The surface covered by this nanobody on cysteine-rich DPF motif domain-containing protein 1, from Apocrita, comprised several largely hydrophobic strands, a loop bearing proline and phenylalanine, and a polar loop of serine and asparagine. All structures and binding outcomes described here were predicted by computer, and none was measured.

Target sequence, possibly a single domain: MENNKDDKRDVGGNFECSSCKLYEKFDYKGTKPPFARNILFLEDCYVMKDPFSLPNRGEVLVIGGDCSICNKQICSNCSIFYAKRFCNECLTNNVDKFPVQLITKIINTN

Starting nanobody: QVQLQESGGGLVQAGGSLRLTCALSERPSLSDRVGWFRQPPGKEREFVASLSGPDYPDHYTDSVKGRFTISRDNAENTLYLQMNSLKTEDTAVYYCAALRKSKGGPGFAYIYWGQGTQVTVSS

The two are predicted to dock like this:
């Protein structure tokens, strides 16, 4: 078993939200982007460099993540983070596994 | 969803002027960023100018500073780019863009792009 030191599994690609079809190129997927200053996410995030950032600031934007049930790409507007990320469809299909307050929030936010 | 529509592009001789207009479907909030980008032929899209906010001044890429002016009309949700003393290297598709924070917390944000307007500067 060879140890590949050039691991590119978490480098950039294309993001498309499975719900609203928000589309963007991302520069990194993971919890600790190499170009961000001491950021550590609670989940794997799709991250891009902020095109509005001044050249010396190196600011980043977080686009979304993966749904913990269906594994689809989902933006933060189309999902809820409750210990893990869940898309709204999987939340509504599994309502008995979540607090009522969270389910009511999904229904009310459209 | 912010929708953006650019207009005002066209063909102009070097040394001339153009004014680009971007109509936004929603009034930007104080936390939003709005600005202009361009994509020259065969190159990646690059930053041109951004409008000032509470925490930041107007900002321009070096190659357009002193020649281009970004502004807005508060009443009409409209962003402008006045381009003076145009050079052939300013030839590009110009895009307006809005950066809007999302509900996911700090750092969660989306960029909404217009469809672009062609600017061609001939010598």

Numbering runs sequentially along each chain and follows no antibody scheme. Initially, the binder's CDR3 paired its backbone with target V62 and reached target L22, L61, S76 and N77, while side chains from the CDRs and framework gathered around target P51, F52 and L54. Every replacement was made in the binder, on the best design so far, termed the reference.

F108Y, in CDR3, left the modelled interface essentially unchanged and was not retained. Tyrosine lay against target V62 and S76 just as phenylalanine had, suggesting that the added hydroxyl mattered little. The backbone of binder K103 gained a hydrogen bond to target N77, without evident benefit.

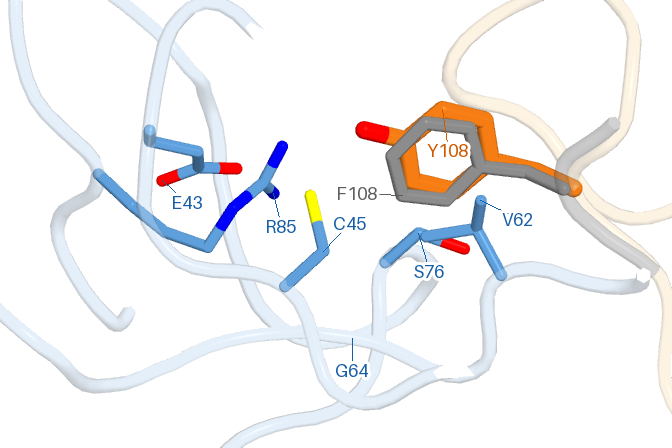
F108Y near target V62 and S76, with the old side chain gray, the new one orange and target residues blue. Here and below, any dashes link polar atoms that lie close in one sampled model; the text goes by what most predictions agree on, which may be fewer bonds.

With I111S, also in CDR3, the modelled interface deteriorated sharply. Isoleucine had rested on target P51 and L61, whereas the serine variant could not be placed reliably. A small polar side chain probably left this hydrophobic patch uncovered.

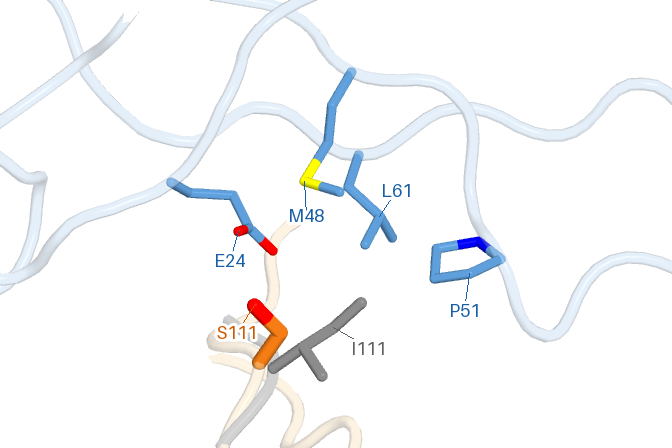
I111S laid onto the earlier design's pose, near target M48, P51 and L61.

The CDR3 pair A97Y and F108T made the modelled interface deteriorate, and no dependable pose emerged. Alanine had touched target F52, and phenylalanine target V62 and S76. Crowding at 97 or loss of the ring at 108 could have been responsible, but the two were not separated.

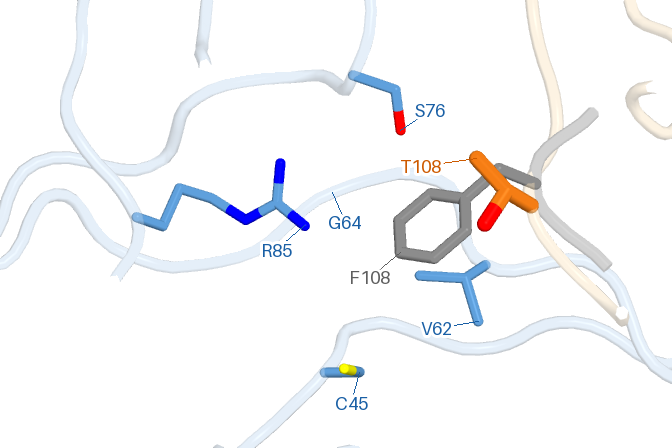
F108T with target V62, S76 and R85.

L99K, in CDR3, improved the modelled interface and became the reference. Lysine preserved leucine's packing against target F52 and L61 and added a salt bridge to target D50. Its long hydrocarbon stem and charged tip appeared well matched to a hydrophobic patch bordered by an acid. Elsewhere, the backbone of binder K103 formed hydrogen bonds to target S76 and N77, and binder A109 settled against target L61.

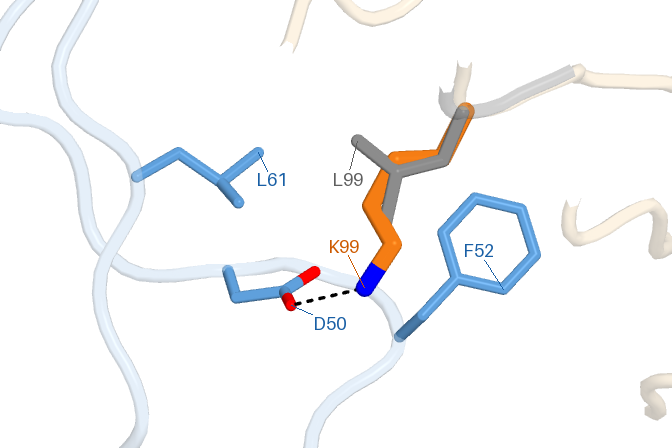
L99K with target D50, F52 and L61.

K99F caused a large deterioration of the modelled interface, leaving the binder without a credible placement. Phenylalanine could not reproduce the salt bridge to target D50. Since leucine had held a pose without that bridge, the rigid ring may also have fitted poorly between target F52 and L61.

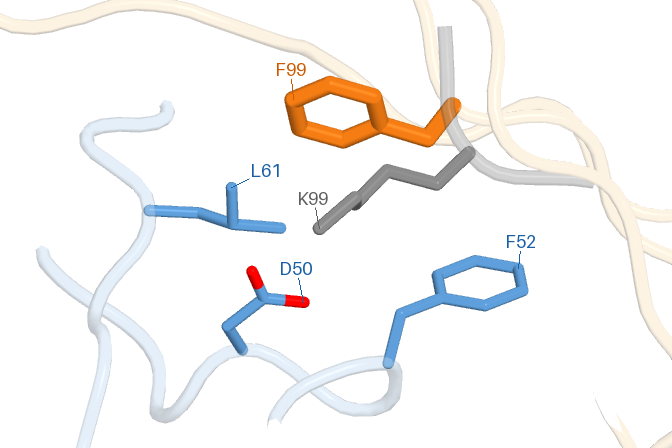
K99F with target D50, F52 and L61.

When F108Y was combined with Y110V in CDR3, the modelled interface improved, and both were carried forward with K99. Y108 maintained the contacts with target V62 and S76. Y110 had packed against target L22, I63, C75 and N77 and hydrogen-bonded to S76 and N77, while valine touched only L22. Framework W113 gained a hydrogen bond to target E24, and binder I111 lost contact with target M48. The earlier neutrality of F108Y pointed toward valine, although Y110V was never tested alone, and the contacts did not readily explain the gain.

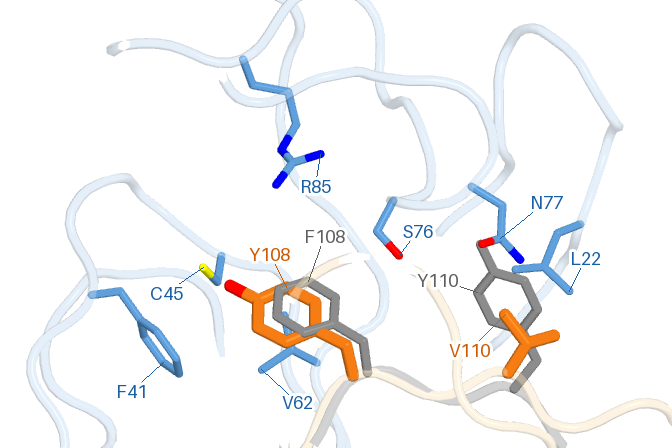
Y110V and F108Y with target L22, V62, S76 and N77.

R33E in CDR1 together with G107N in CDR3 had no appreciable effect on the modelled interface, and neither was kept. Glutamate leaned on target F52 as arginine had, and binder W113 came to touch target P51. Asparagine preserved glycine's hydrogen bond to target V62, a main-chain interaction that needs no particular side chain.

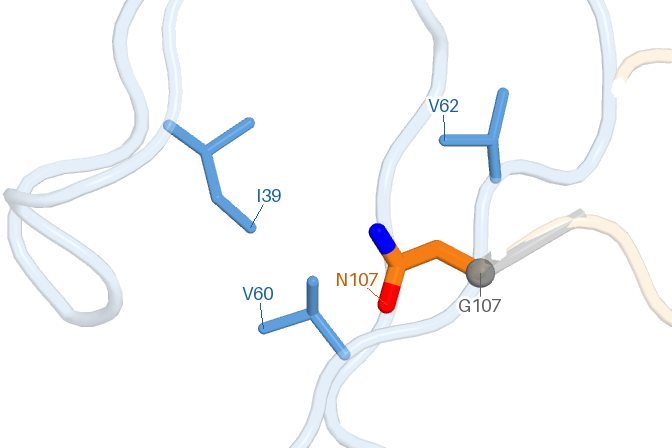
G107N with target I39, V60 and V62.

The modelled interface deteriorated markedly with Y108I. Tyrosine had covered target V62 and S76, which isoleucine only grazed. Binder S102 switched its hydrogen bond from target S76 to N77, and the K103 backbone lost its bonds to both. Given that phenylalanine and tyrosine were interchangeable, a flat aromatic ring seemed necessary here, perhaps to brace the neighbouring stretch of CDR3.

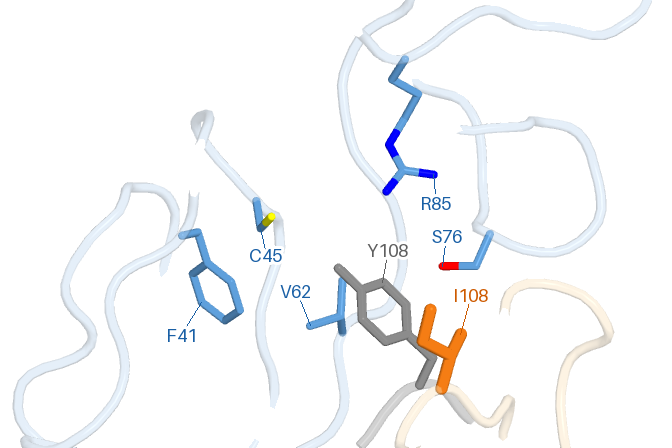
Y108I with target F41, V62 and S76.

R33E alone left the modelled interface much as it was. Packing against target F52 persisted, and binder W113 again reached target P51. Tolerance of a charge reversal implied that the contact relied on the stem of the side chain.

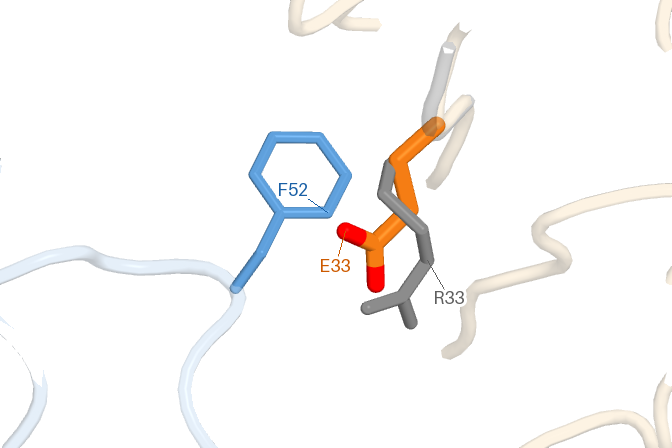
R33E beside target F52.

For G104D, in CDR3, the modelled interface held steady and the reference stood. Glycine had made no lasting contact, whereas aspartate formed a salt bridge with target R85. Binder Y108 and Y112 gained hydrogen bonds to target E43 and N77, respectively, but binder K103 lost its backbone bonds to target S76 and N77 and its packing on N77. The gains and losses may have cancelled.

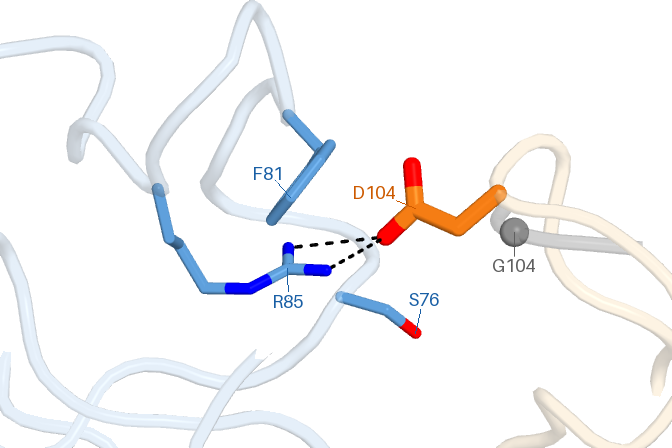
G104D with target S76, F81 and R85.

The CDR3 replacements R100L and G107N neither improved nor degraded the modelled interface and were set aside. Position 100 made no persistent contact as arginine or leucine, and position 107 again kept its backbone bond to target V62. Neither side chain appeared to contribute much.

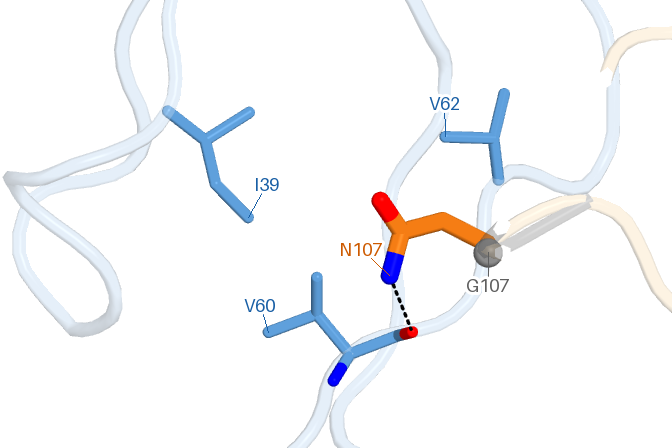
G107N beside target I39, V60 and V62.

Pairing R33E with S102V in CDR3 made the modelled interface deteriorate. Position 33 still touched target F52, but valine exchanged serine's hydrogen bond to target S76 for packing against N77. Binder K103 lost its backbone bonds to both residues and lay near the like charge of target K105. Because R33E alone had been neutral, the likely cause was valine, which lacks a hydroxyl to engage this polar loop.

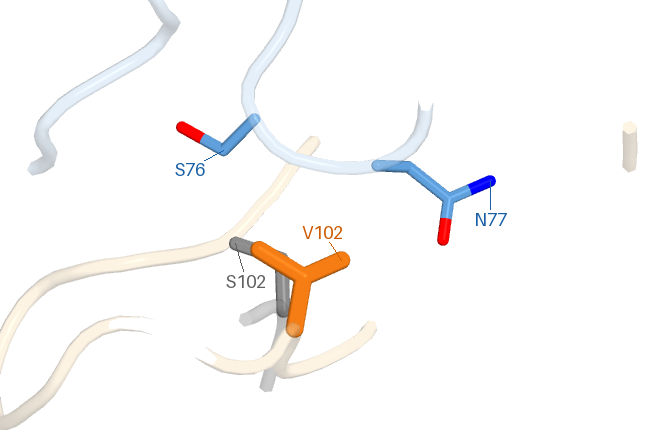
S102V with target S76 and N77.

Deterioration of the modelled interface followed S102Y with K103Q, both in CDR3. Tyrosine packed against target S76 and N77 and hydrogen-bonded to N77 in place of serine's bond to S76. Lysine had packed on and bonded to both residues and also bonded to the backbone of target S79, whereas glutamine made no stable contact. Binder Y112 gained contact with target L22, and A109 left target L61. This variant alone could not apportion the loss.

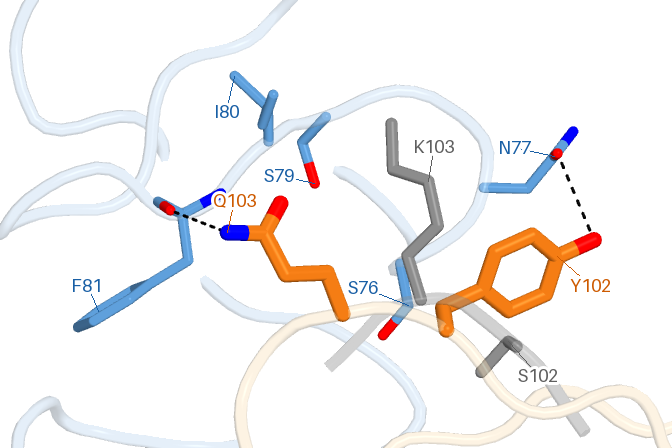
S102Y and K103Q with target S76, N77 and S79.

With I111Y and Y112R in CDR3, the modelled interface deteriorated severely and no reliable pose was found. I111 had nestled against target P51, F52 and L61, while Y112 had only brushed target N77. Tyrosine may have been too bulky for the site at 111, although a contribution from arginine could not be excluded.

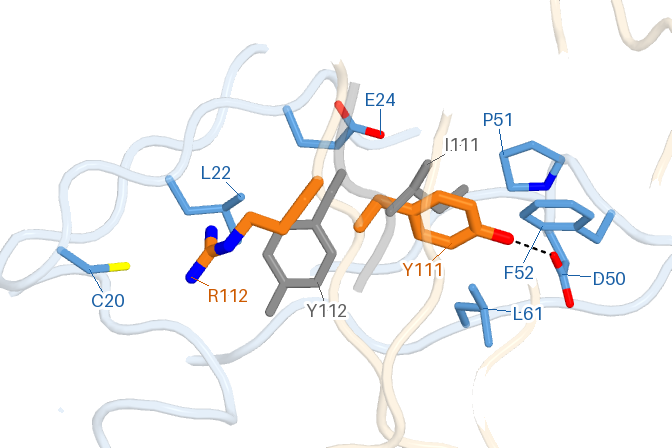
I111Y and Y112R with target L22, P51, F52 and L61.

I111G produced a steep deterioration of the modelled interface, with no trustworthy placement. Glycine offered no side chain to cover target P51, F52 and L61, and may also have loosened the backbone. Together with the serine variant, this suggested a need for hydrophobic bulk at 111.

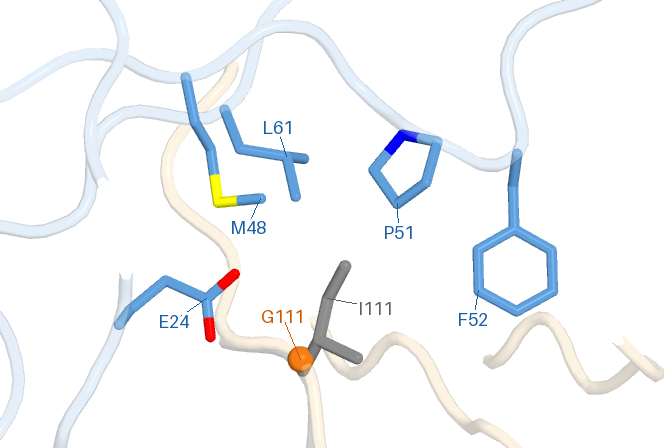
I111G with target P51, F52 and L61.

On its own, S102Y made the modelled interface deteriorate, showing that K103Q was not required for a decline. Tyrosine again traded the hydrogen bond to target S76 for one to N77 and packed against both, while binder Y112 reached target L22. As with valine at 102, the K103 backbone lost its bonds to target S76 and N77. A small serine probably allowed this part of CDR3 to approach the polar loop closely.

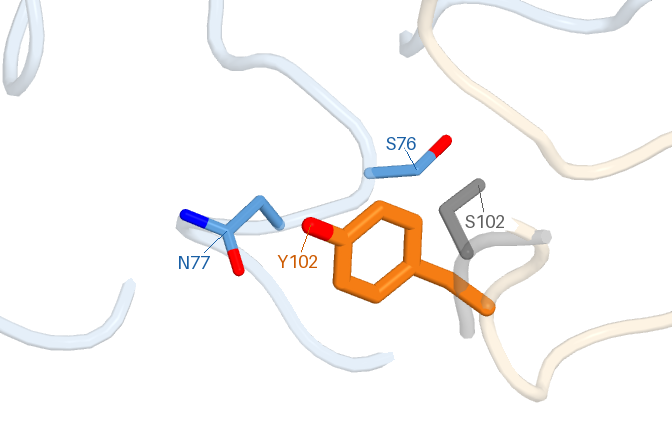
S102Y with target S76 and N77.

R33Y made little difference to the modelled interface and was not adopted. Tyrosine took over arginine's contact with target F52, and binder W113 touched target P51. Basic, acidic and aromatic side chains thus served about equally at this position.

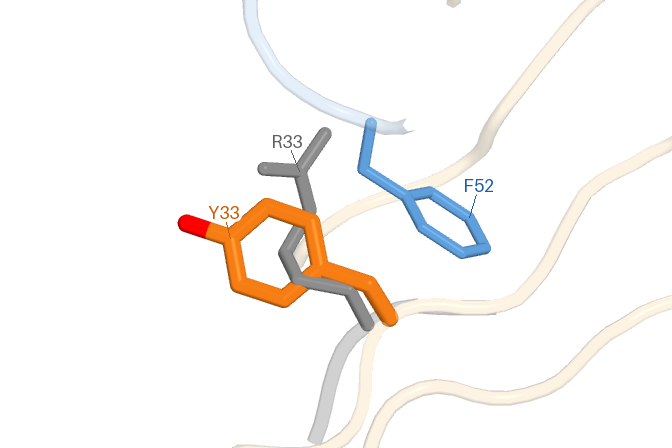
R33Y beside target F52.

The best design overall carried L99K, F108Y and Y110V. Its modelled interface was greatly improved over the start, although the prediction was only moderately confident.

Final nanobody: QVQLQESGGGLVQAGGSLRLTCALSERPSLSDRVGWFRQPPGKEREFVASLSGPDYPDHYTDSVKGRFTISRDNAENTLYLQMNSLKTEDTAVYYCAAKRKSKGGPGYAVIYWGQGTQVTVSS

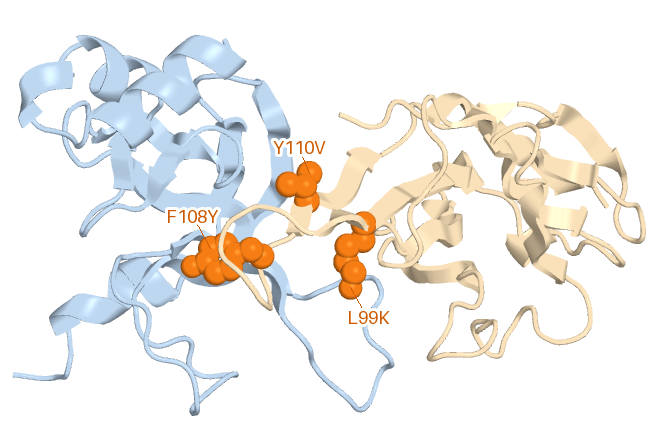
The final complex, with the target pale blue, the binder pale orange and side chains that differ from the start as orange spheres.

For this target, the predictions favored a CDR3 whose backbone paired with target V62 at binder positions 107 and 109, supported by isoleucine at 111 on target P51, F52 and L61 and by phenylalanine or tyrosine at 108 on target V62 and S76. Lysine was preferred at 99, where it combined hydrophobic packing with a salt bridge to target D50. Serine at 102 suited the target's S76–N77 loop, apparently by preserving the backbone bonds of binder K103. Valine at 110, against target L22, was favored in combination with Y108. Binder positions 33, 100, 104 and 107 tolerated the replacements tried, without gain. The predictions argued against serine or glycine at 111, isoleucine at 108, phenylalanine at 99, and valine or tyrosine at 102, even when the replacement added contacts of its own.